# Side-chain replacements in a nanobody against a PilN domain-containing protein

The target was a PilN domain-containing protein from a Deltaproteobacteria bacterium, and the sequence used may represent just one of its domains. The binder was a nanobody (VHH) of 122 residues.

Target sequence: MIDDLTKKKVGPVKIMESLSLATPARLWLTEFRESGGNLTLAGLAVDNQTVADFLKSLATSAYFANVDLVETTQVEQEGVPLKKFSIRSQLLYQAALPPASPQKPAAPPAPAKGGK

Starting nanobody: QVQLQESGGGLVQAGGSLRLSCAKSGRTGSIKEMGWFRQAPGKEREFVAAIKVSGGITNYADSVKGRFTILRDKGMNTAYLQMNSLEPEDTAVYYCAAIISSDGGIIGEIFWGQGTQVTVSS

Predicted structure:
């Protein structure tokens, strides 16, 4: 019972915490959308290297799979050339947990696996 | 409603030092990061330094590493830029910037100050 809750609740709060920690300096998110385990992020960064660093941080996290940079464009804000980016990924609600079981319940696969 | 106020600019001889400060007014929003950009005549505004609230992580442009230090007040509403070993190439208007979240979440918005002039004479 308690184990089930713990395992299932690698959920939205932990994902948000992980995302916040993965965000480097000089980069900020402007949009976050999750549907069925599919994550779309958009934001701004001061340069492409910072976007690349963010991608690396996400890719090494236990919570994000198939991290893909969909596009970058240069925009200007107050005379500053910034990089606007869009990233797609899949969330692995269960990836960081030992396999308590495939199913029952915890780890139900699914769990609040926002799908997937 | 959020306003950023820079101060501390001025004229200094090469090799000298200045300390800039930037204060956020308004009680709404939480600061995620504060930093400095600069714009020299005829050039685009460029990044100088930034400090994240979480973890105190700092970043610097290569041109200022080792000479400039960004610091943040314990009250979390003021950032400072200590500029040492100033060179004529550091002459610019220095703008404070802050990334602020209105709800404390992961979404942020950048805000800009009005700028303070720094002039380094040979």

The site ran from a target helix bearing Met16 to Leu21, through a loop from Thr23 to Arg26, and into a strand from Leu27 to Phe32. Target Val46 and the stretch from Glu76 to Pro81 completed it. The nanobody's CDR1 and CDR2 met the loop, CDR3 met the strand and helix, and the framework covered target Val46, Glu78 and Val80. Numbering is sequential along each chain and follows no antibody scheme.

Every structure and every effect on binding described here was computed by a predictive model, not measured. Each mutant was built on the best design so far, called the current lead, and compared with it.

## I107M

Ile107, in the nanobody's CDR3, lay against Leu29, Thr30 and Glu31 of the target strand. With methionine in its place, the mutant ranked worse, and the starting design remained the lead.

The nanobody could no longer be placed on the target with confidence, so the contacts of Met107 were unknown. Methionine is as large as isoleucine but more flexible, and it may have offered the strand a less definite surface.

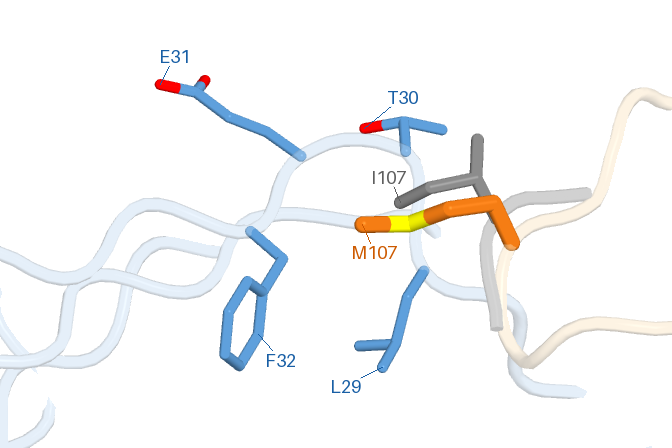
I107M beside target Leu29 to Phe32, with the old side chain in gray, the new one in orange and target residues in blue. Here and below, any dashes link polar atoms that lie close in one sampled model; a bond that most other predictions lack is treated as absent in the text.

## I107V/G108R

This mutant shortened the same isoleucine to valine and put arginine at binder Gly108, whose backbone was hydrogen-bonded to that of target Leu29. Computed binding fell sharply, and neither replacement was kept.

No dependable pose emerged. A bond between backbones brings two chains very close, so arginine may have lacked room, although the smaller valine could also have contributed.

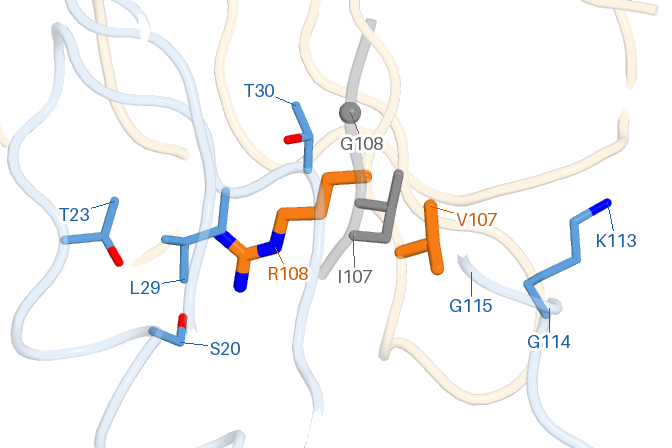
I107V/G108R with target residues including Ser20, Thr23, Leu29 and Thr30.

## N59E

Asn59 in CDR2, which only grazed target Ala25 and Arg26, was replaced by glutamate. The change was predicted to be highly beneficial, and this mutant became the current lead.

Glu59 rested against target Arg26. Glutamate is one carbon longer than asparagine and negatively charged, so it probably both reached the positive arginine more easily and complemented it better.

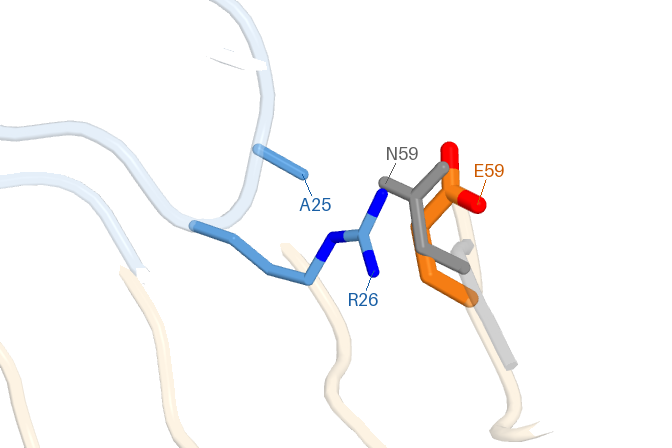
N59E with target Ala25 and Arg26.

## E33D/A50V

Glu33 in CDR1 touched target Ala25 and hydrogen-bonded to the backbone of Arg26, while Ala50 in CDR2 hardly reached that arginine. Changing them to aspartate and valine was expected to hurt, and the pair was dropped.

Val50 gained contact with target Ala25, but Asp33 lost the hydrogen bond and merely brushed target Ala25 and Leu27. The added packing may not have repaid the lost bond, though the two effects could not be separated.

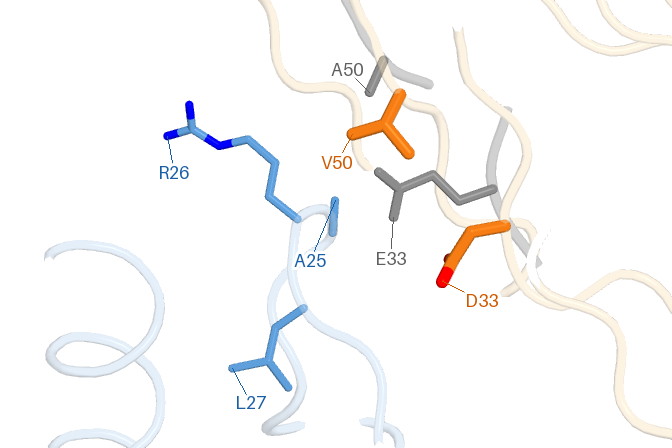
E33D/A50V with target Ala25, Arg26 and Leu27.

## I99F/G108I

Two CDR3 residues were enlarged together: Ile99, which leaned on target Trp28, became phenylalanine, and Gly108, the backbone partner of target Leu29, became isoleucine. The mutant ranked far worse than the current lead.

Its position on the target was too uncertain to give contacts. Extra bulk along the strand was a plausible cause, but either replacement could have been responsible.

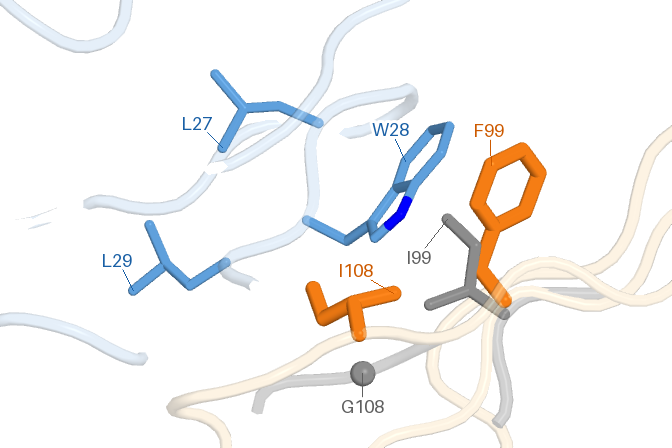
I99F/G108I laid onto the earlier design's pose, with target Leu27, Trp28 and Leu29.

## I51L/I107L

Leucine replaced two binder isoleucines. Ile51 in CDR2 had no consistent contact with the target, whereas Ile107 lay along target Leu29, Thr30 and Glu31. Computed binding went up, and both replacements joined N59E in the current lead.

Leu107 touched the same three residues, and Leu51 still had no steady partner, so the contacts did not explain the gain. Leucine branches farther from the backbone than isoleucine, which might have refined the fit at either position.

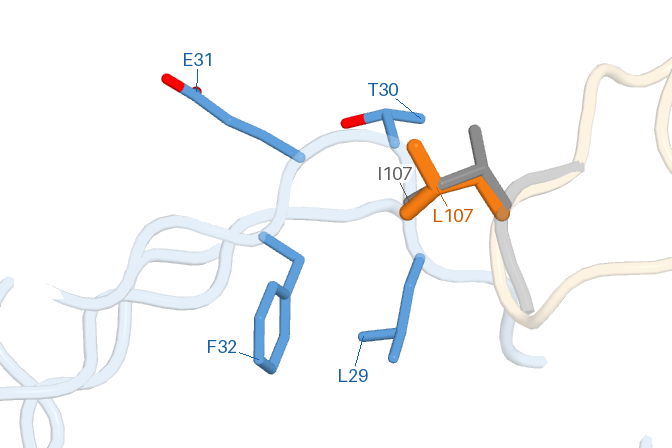
I107L with target Leu29, Thr30, Glu31 and Phe32.

## E33Y

Tyrosine was next placed at binder Glu33, the residue that touched target Ala25 and bonded to the backbone of Arg26. The replacement was predicted to be severely damaging and was not retained.

The complex could not be modelled reliably. A large, rigid ring may not have fitted where the slimmer glutamate approached the target loop.

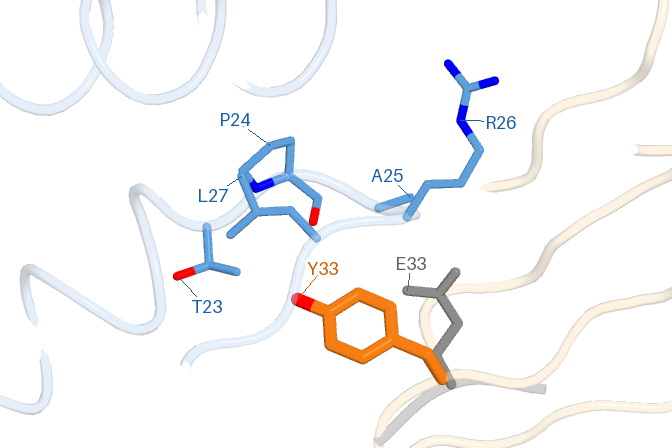
E33Y laid onto the earlier design's pose, with target Thr23 to Leu27.

## I99E/G108S

Binder Ile99, beside target Trp28, was changed to glutamate, and binder Gly108, bonded to target Leu29, to serine. Together they sent computed binding far down, leaving the lead unchanged.

There was no trustworthy pose to inspect. Burying a charge against tryptophan is generally costly, and even serine can disturb a backbone shape that depends on glycine, so both replacements were suspects.

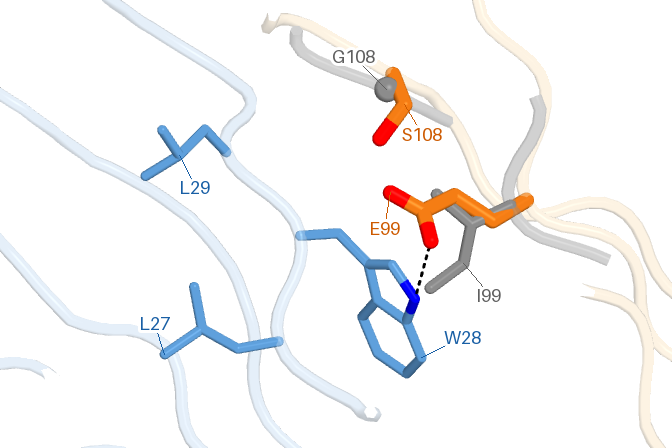
I99E/G108S with target Leu27, Trp28 and Leu29.

## I106F

In the current lead, Ile106 of CDR3 sat on a hydrophobic patch formed by target Met16, Leu19 and Phe32. Phenylalanine at this position was predicted to be deleterious, so isoleucine stayed.

Phe106 kept all three partners and added target Leu29. Touching more of a target need not mean fitting it better, and the ring may have strained the way CDR3 lay against the strand.

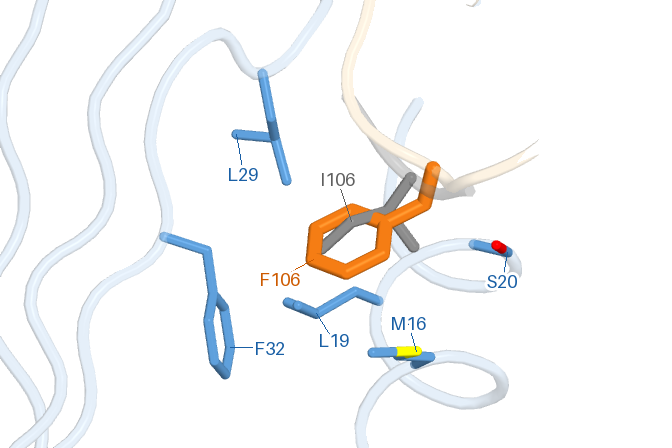
I106F with target Met16, Leu19, Ser20, Leu29 and Phe32.

## I99L

Binder Ile99, the neighbour of target Trp28, was exchanged for its isomer leucine. This mutant ranked far worse and was set aside.

No convincing bound arrangement was found. Because size and hydrophobicity were essentially unchanged, the loss pointed to shape: isoleucine's branch next to the backbone may have suited the tryptophan or helped hold CDR3 in position.

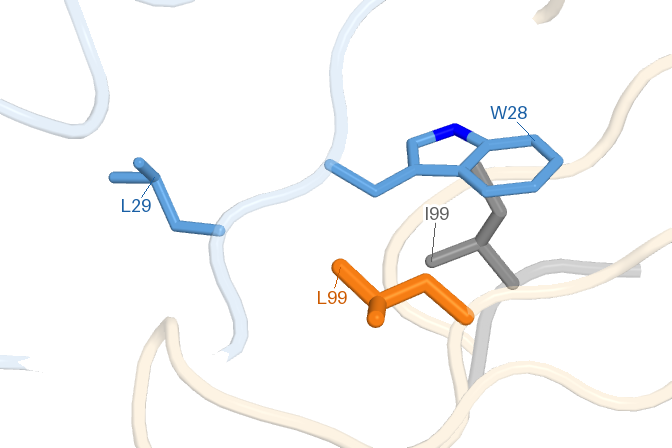
I99L with target Trp28 and Leu29.

## I106V

Valine trimmed one carbon from binder Ile106, which contacted target Met16, Leu19 and Phe32. The replacement was predicted to be neutral, and the current lead kept its isoleucine.

Val106 retained only the contact with target Met16. The patch therefore seemed to accept a compact aliphatic side chain without needing to be covered completely.

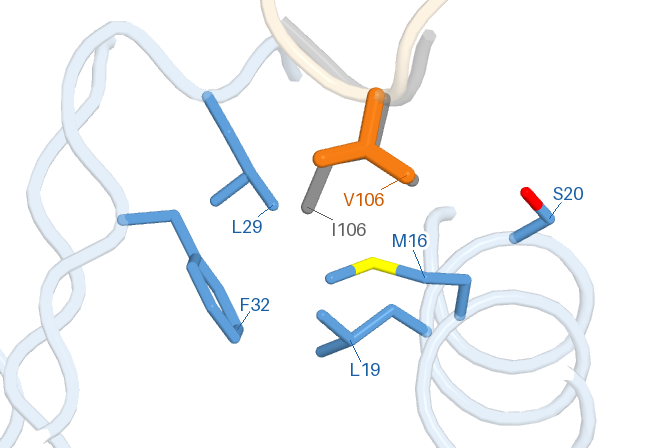
I106V with target Met16, Leu19, Ser20, Leu29 and Phe32.

## E33P/E109G

Proline replaced binder Glu33, which engaged target Ala25 and Arg26, and glycine replaced Glu109 in CDR3, which made only glancing contact with target Trp28. The pair was expected to hurt greatly and was discarded.

The pose was left in doubt. Proline's side chain cannot form a hydrogen bond and restricts the backbone, while glycine loosens it, so either binder loop might have been disturbed.

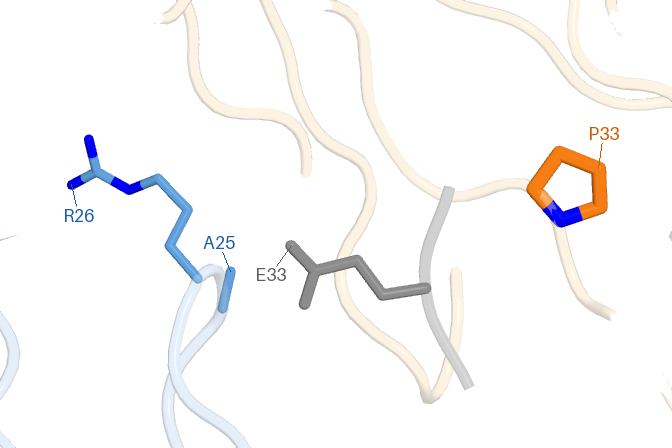
E33P laid onto the earlier design's pose, with target Ala25 and Arg26.

## G108V

Here valine alone replaced binder Gly108, at the backbone hydrogen bond to target Leu29. Computed binding dropped steeply, and glycine was retained.

Although the mutant gave no reliable contacts, it showed that a change at this position was enough to cause a large predicted loss. Arginine, isoleucine and serine here had also appeared in mutants that fared very poorly. Pairing with the target strand probably required either the space or the backbone angles that glycine allows.

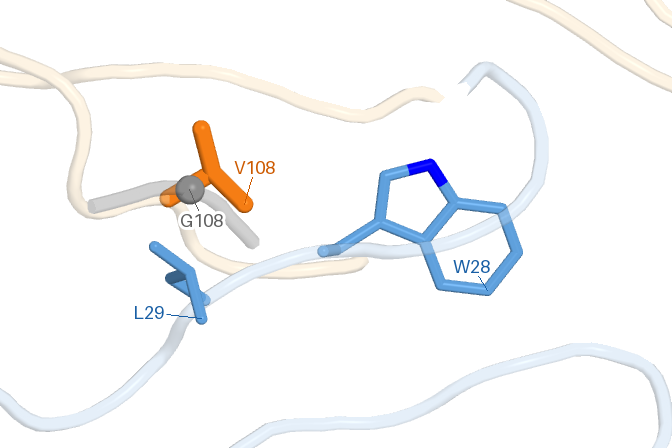
G108V with target Trp28 and Leu29.

## E33N

Binder Glu33, still touching target Ala25 and bonded to the Arg26 backbone, was changed to the shorter, uncharged asparagine. The mutant ranked better and became the current lead.

Asn33 hydrogen-bonded to the backbone of target Ala25 instead. Elsewhere, binder Phe47 gained contact with target Val46, binder Ala50 settled against target Ala25, and binder Lys52 formed a further hydrogen bond to target Thr23. A small amide may have let the surfaces close together. Unlike charged aspartate, it can also donate a hydrogen bond to a backbone carbonyl.

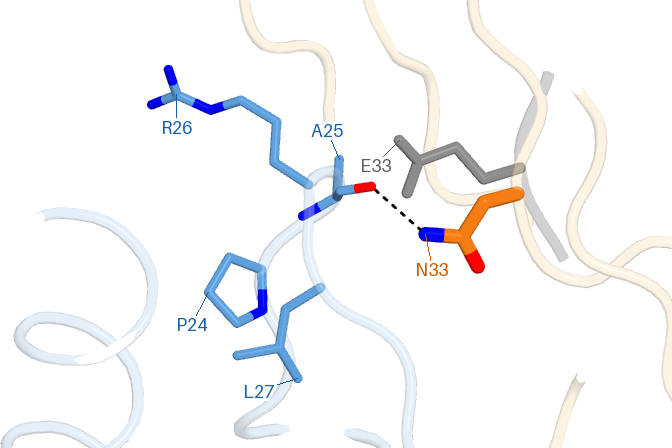
E33N with target Pro24, Ala25, Arg26 and Leu27.

## E59N

By now, binder Glu59 lay against target Ala25 and Arg26, hydrogen-bonded to the backbone of both, and formed a salt bridge with the arginine. Restoring the original asparagine lowered computed binding, so glutamate stayed.

Asn59 still touched target Arg26 but made none of those polar interactions. This agreed with the earlier gain from N59E and suggested that charge, reach or both mattered.

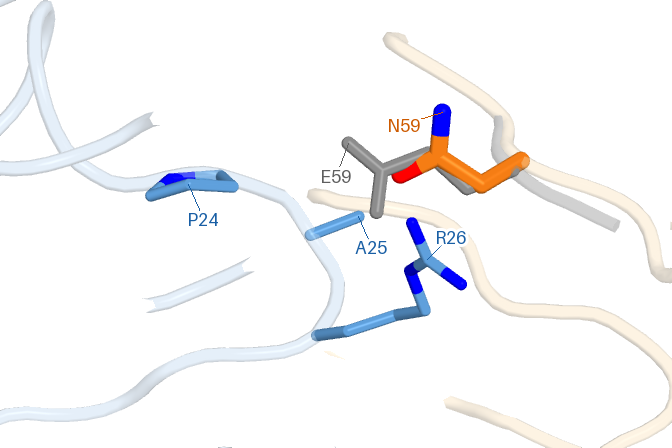
E59N with target Pro24, Ala25 and Arg26.

## E59D

Aspartate shortened binder Glu59 while preserving the charge that it presented to target Arg26. The replacement was predicted to be tolerated, with about the same ranking, and the lead did not change.

Asp59 kept the packing and the salt bridge with target Arg26. It lost the hydrogen bonds to the target backbone, while the backbone of binder Tyr60 gained one to that arginine. Since aspartate served where the similarly sized asparagine had not, negative charge appeared more important than length.

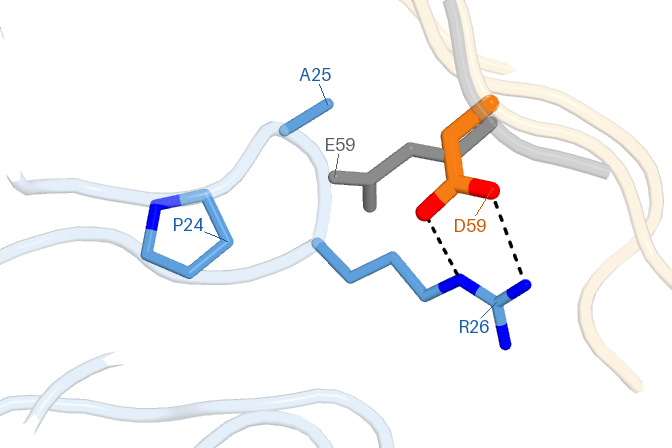
E59D with target Pro24, Ala25 and Arg26.

## I99M

Unbranched methionine took the place of binder Ile99, next to target Trp28. It was predicted to be strongly deleterious and was not carried forward.

Met99 still touched the tryptophan, but target Phe32 now met binder Leu107 instead of Ile106. That exchange hinted at a shift in CDR3, consistent with the idea that isoleucine's shape helped position the loop.

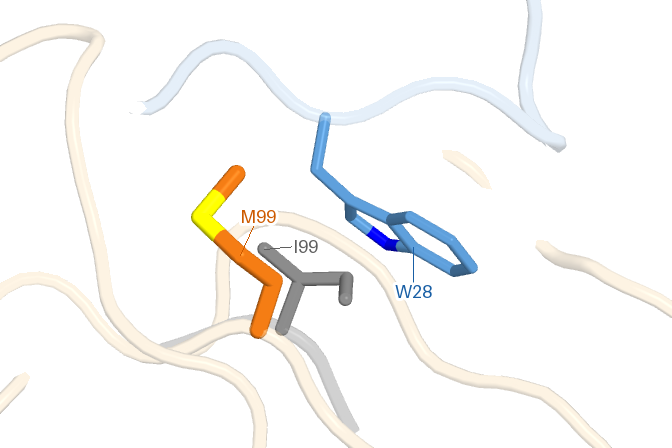
I99M with target Trp28.

## E33N/I51L/N59E/I107L

The best design overall carried these four replacements. It ranked far better than the starting nanobody, and its interface was predicted with confidence.

Final nanobody: QVQLQESGGGLVQAGGSLRLSCAKSGRTGSIKNMGWFRQAPGKEREFVAALKVSGGITEYADSVKGRFTILRDKGMNTAYLQMNSLEPEDTAVYYCAAIISSDGGILGEIFWGQGTQVTVSS

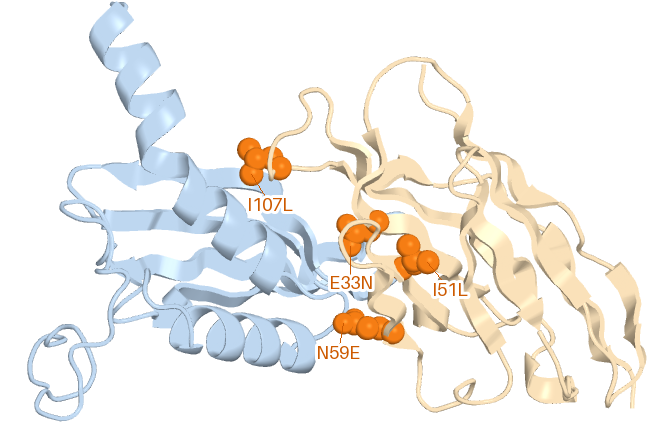
The whole final complex, with the target in pale blue, the binder in pale orange and the side chains that differ from the start as orange spheres.

## What this target wants from a binder

At the target loop, the predictions favored an acidic residue at binder position 59, either glutamate or aspartate, to pair with target Arg26. At binder position 33 they preferred a small amide that bonded to the backbone of target Ala25. Tyrosine there was disfavored, as were the double mutants containing aspartate or proline.

Along the strand and helix, they favored binder Ile99 against target Trp28, binder Gly108 against the backbone of target Leu29, and isoleucine or valine at binder position 106 near target Met16. Leucine suited binder position 107, although its benefit was never separated from that of I51L. Binder Phe37, Arg45, Phe47, Lys52, Ile110 and Trp112 also supported the modelled interface but were never varied.

The changes to avoid in the binder, on these predictions, were any side chain at 108, even conservative replacements at 99, phenylalanine at 106, methionine at 107 and loss of the charge at 59. The favored binder combined a closely fitted, largely aliphatic CDR3 surface with well-matched polar groups at the target loop.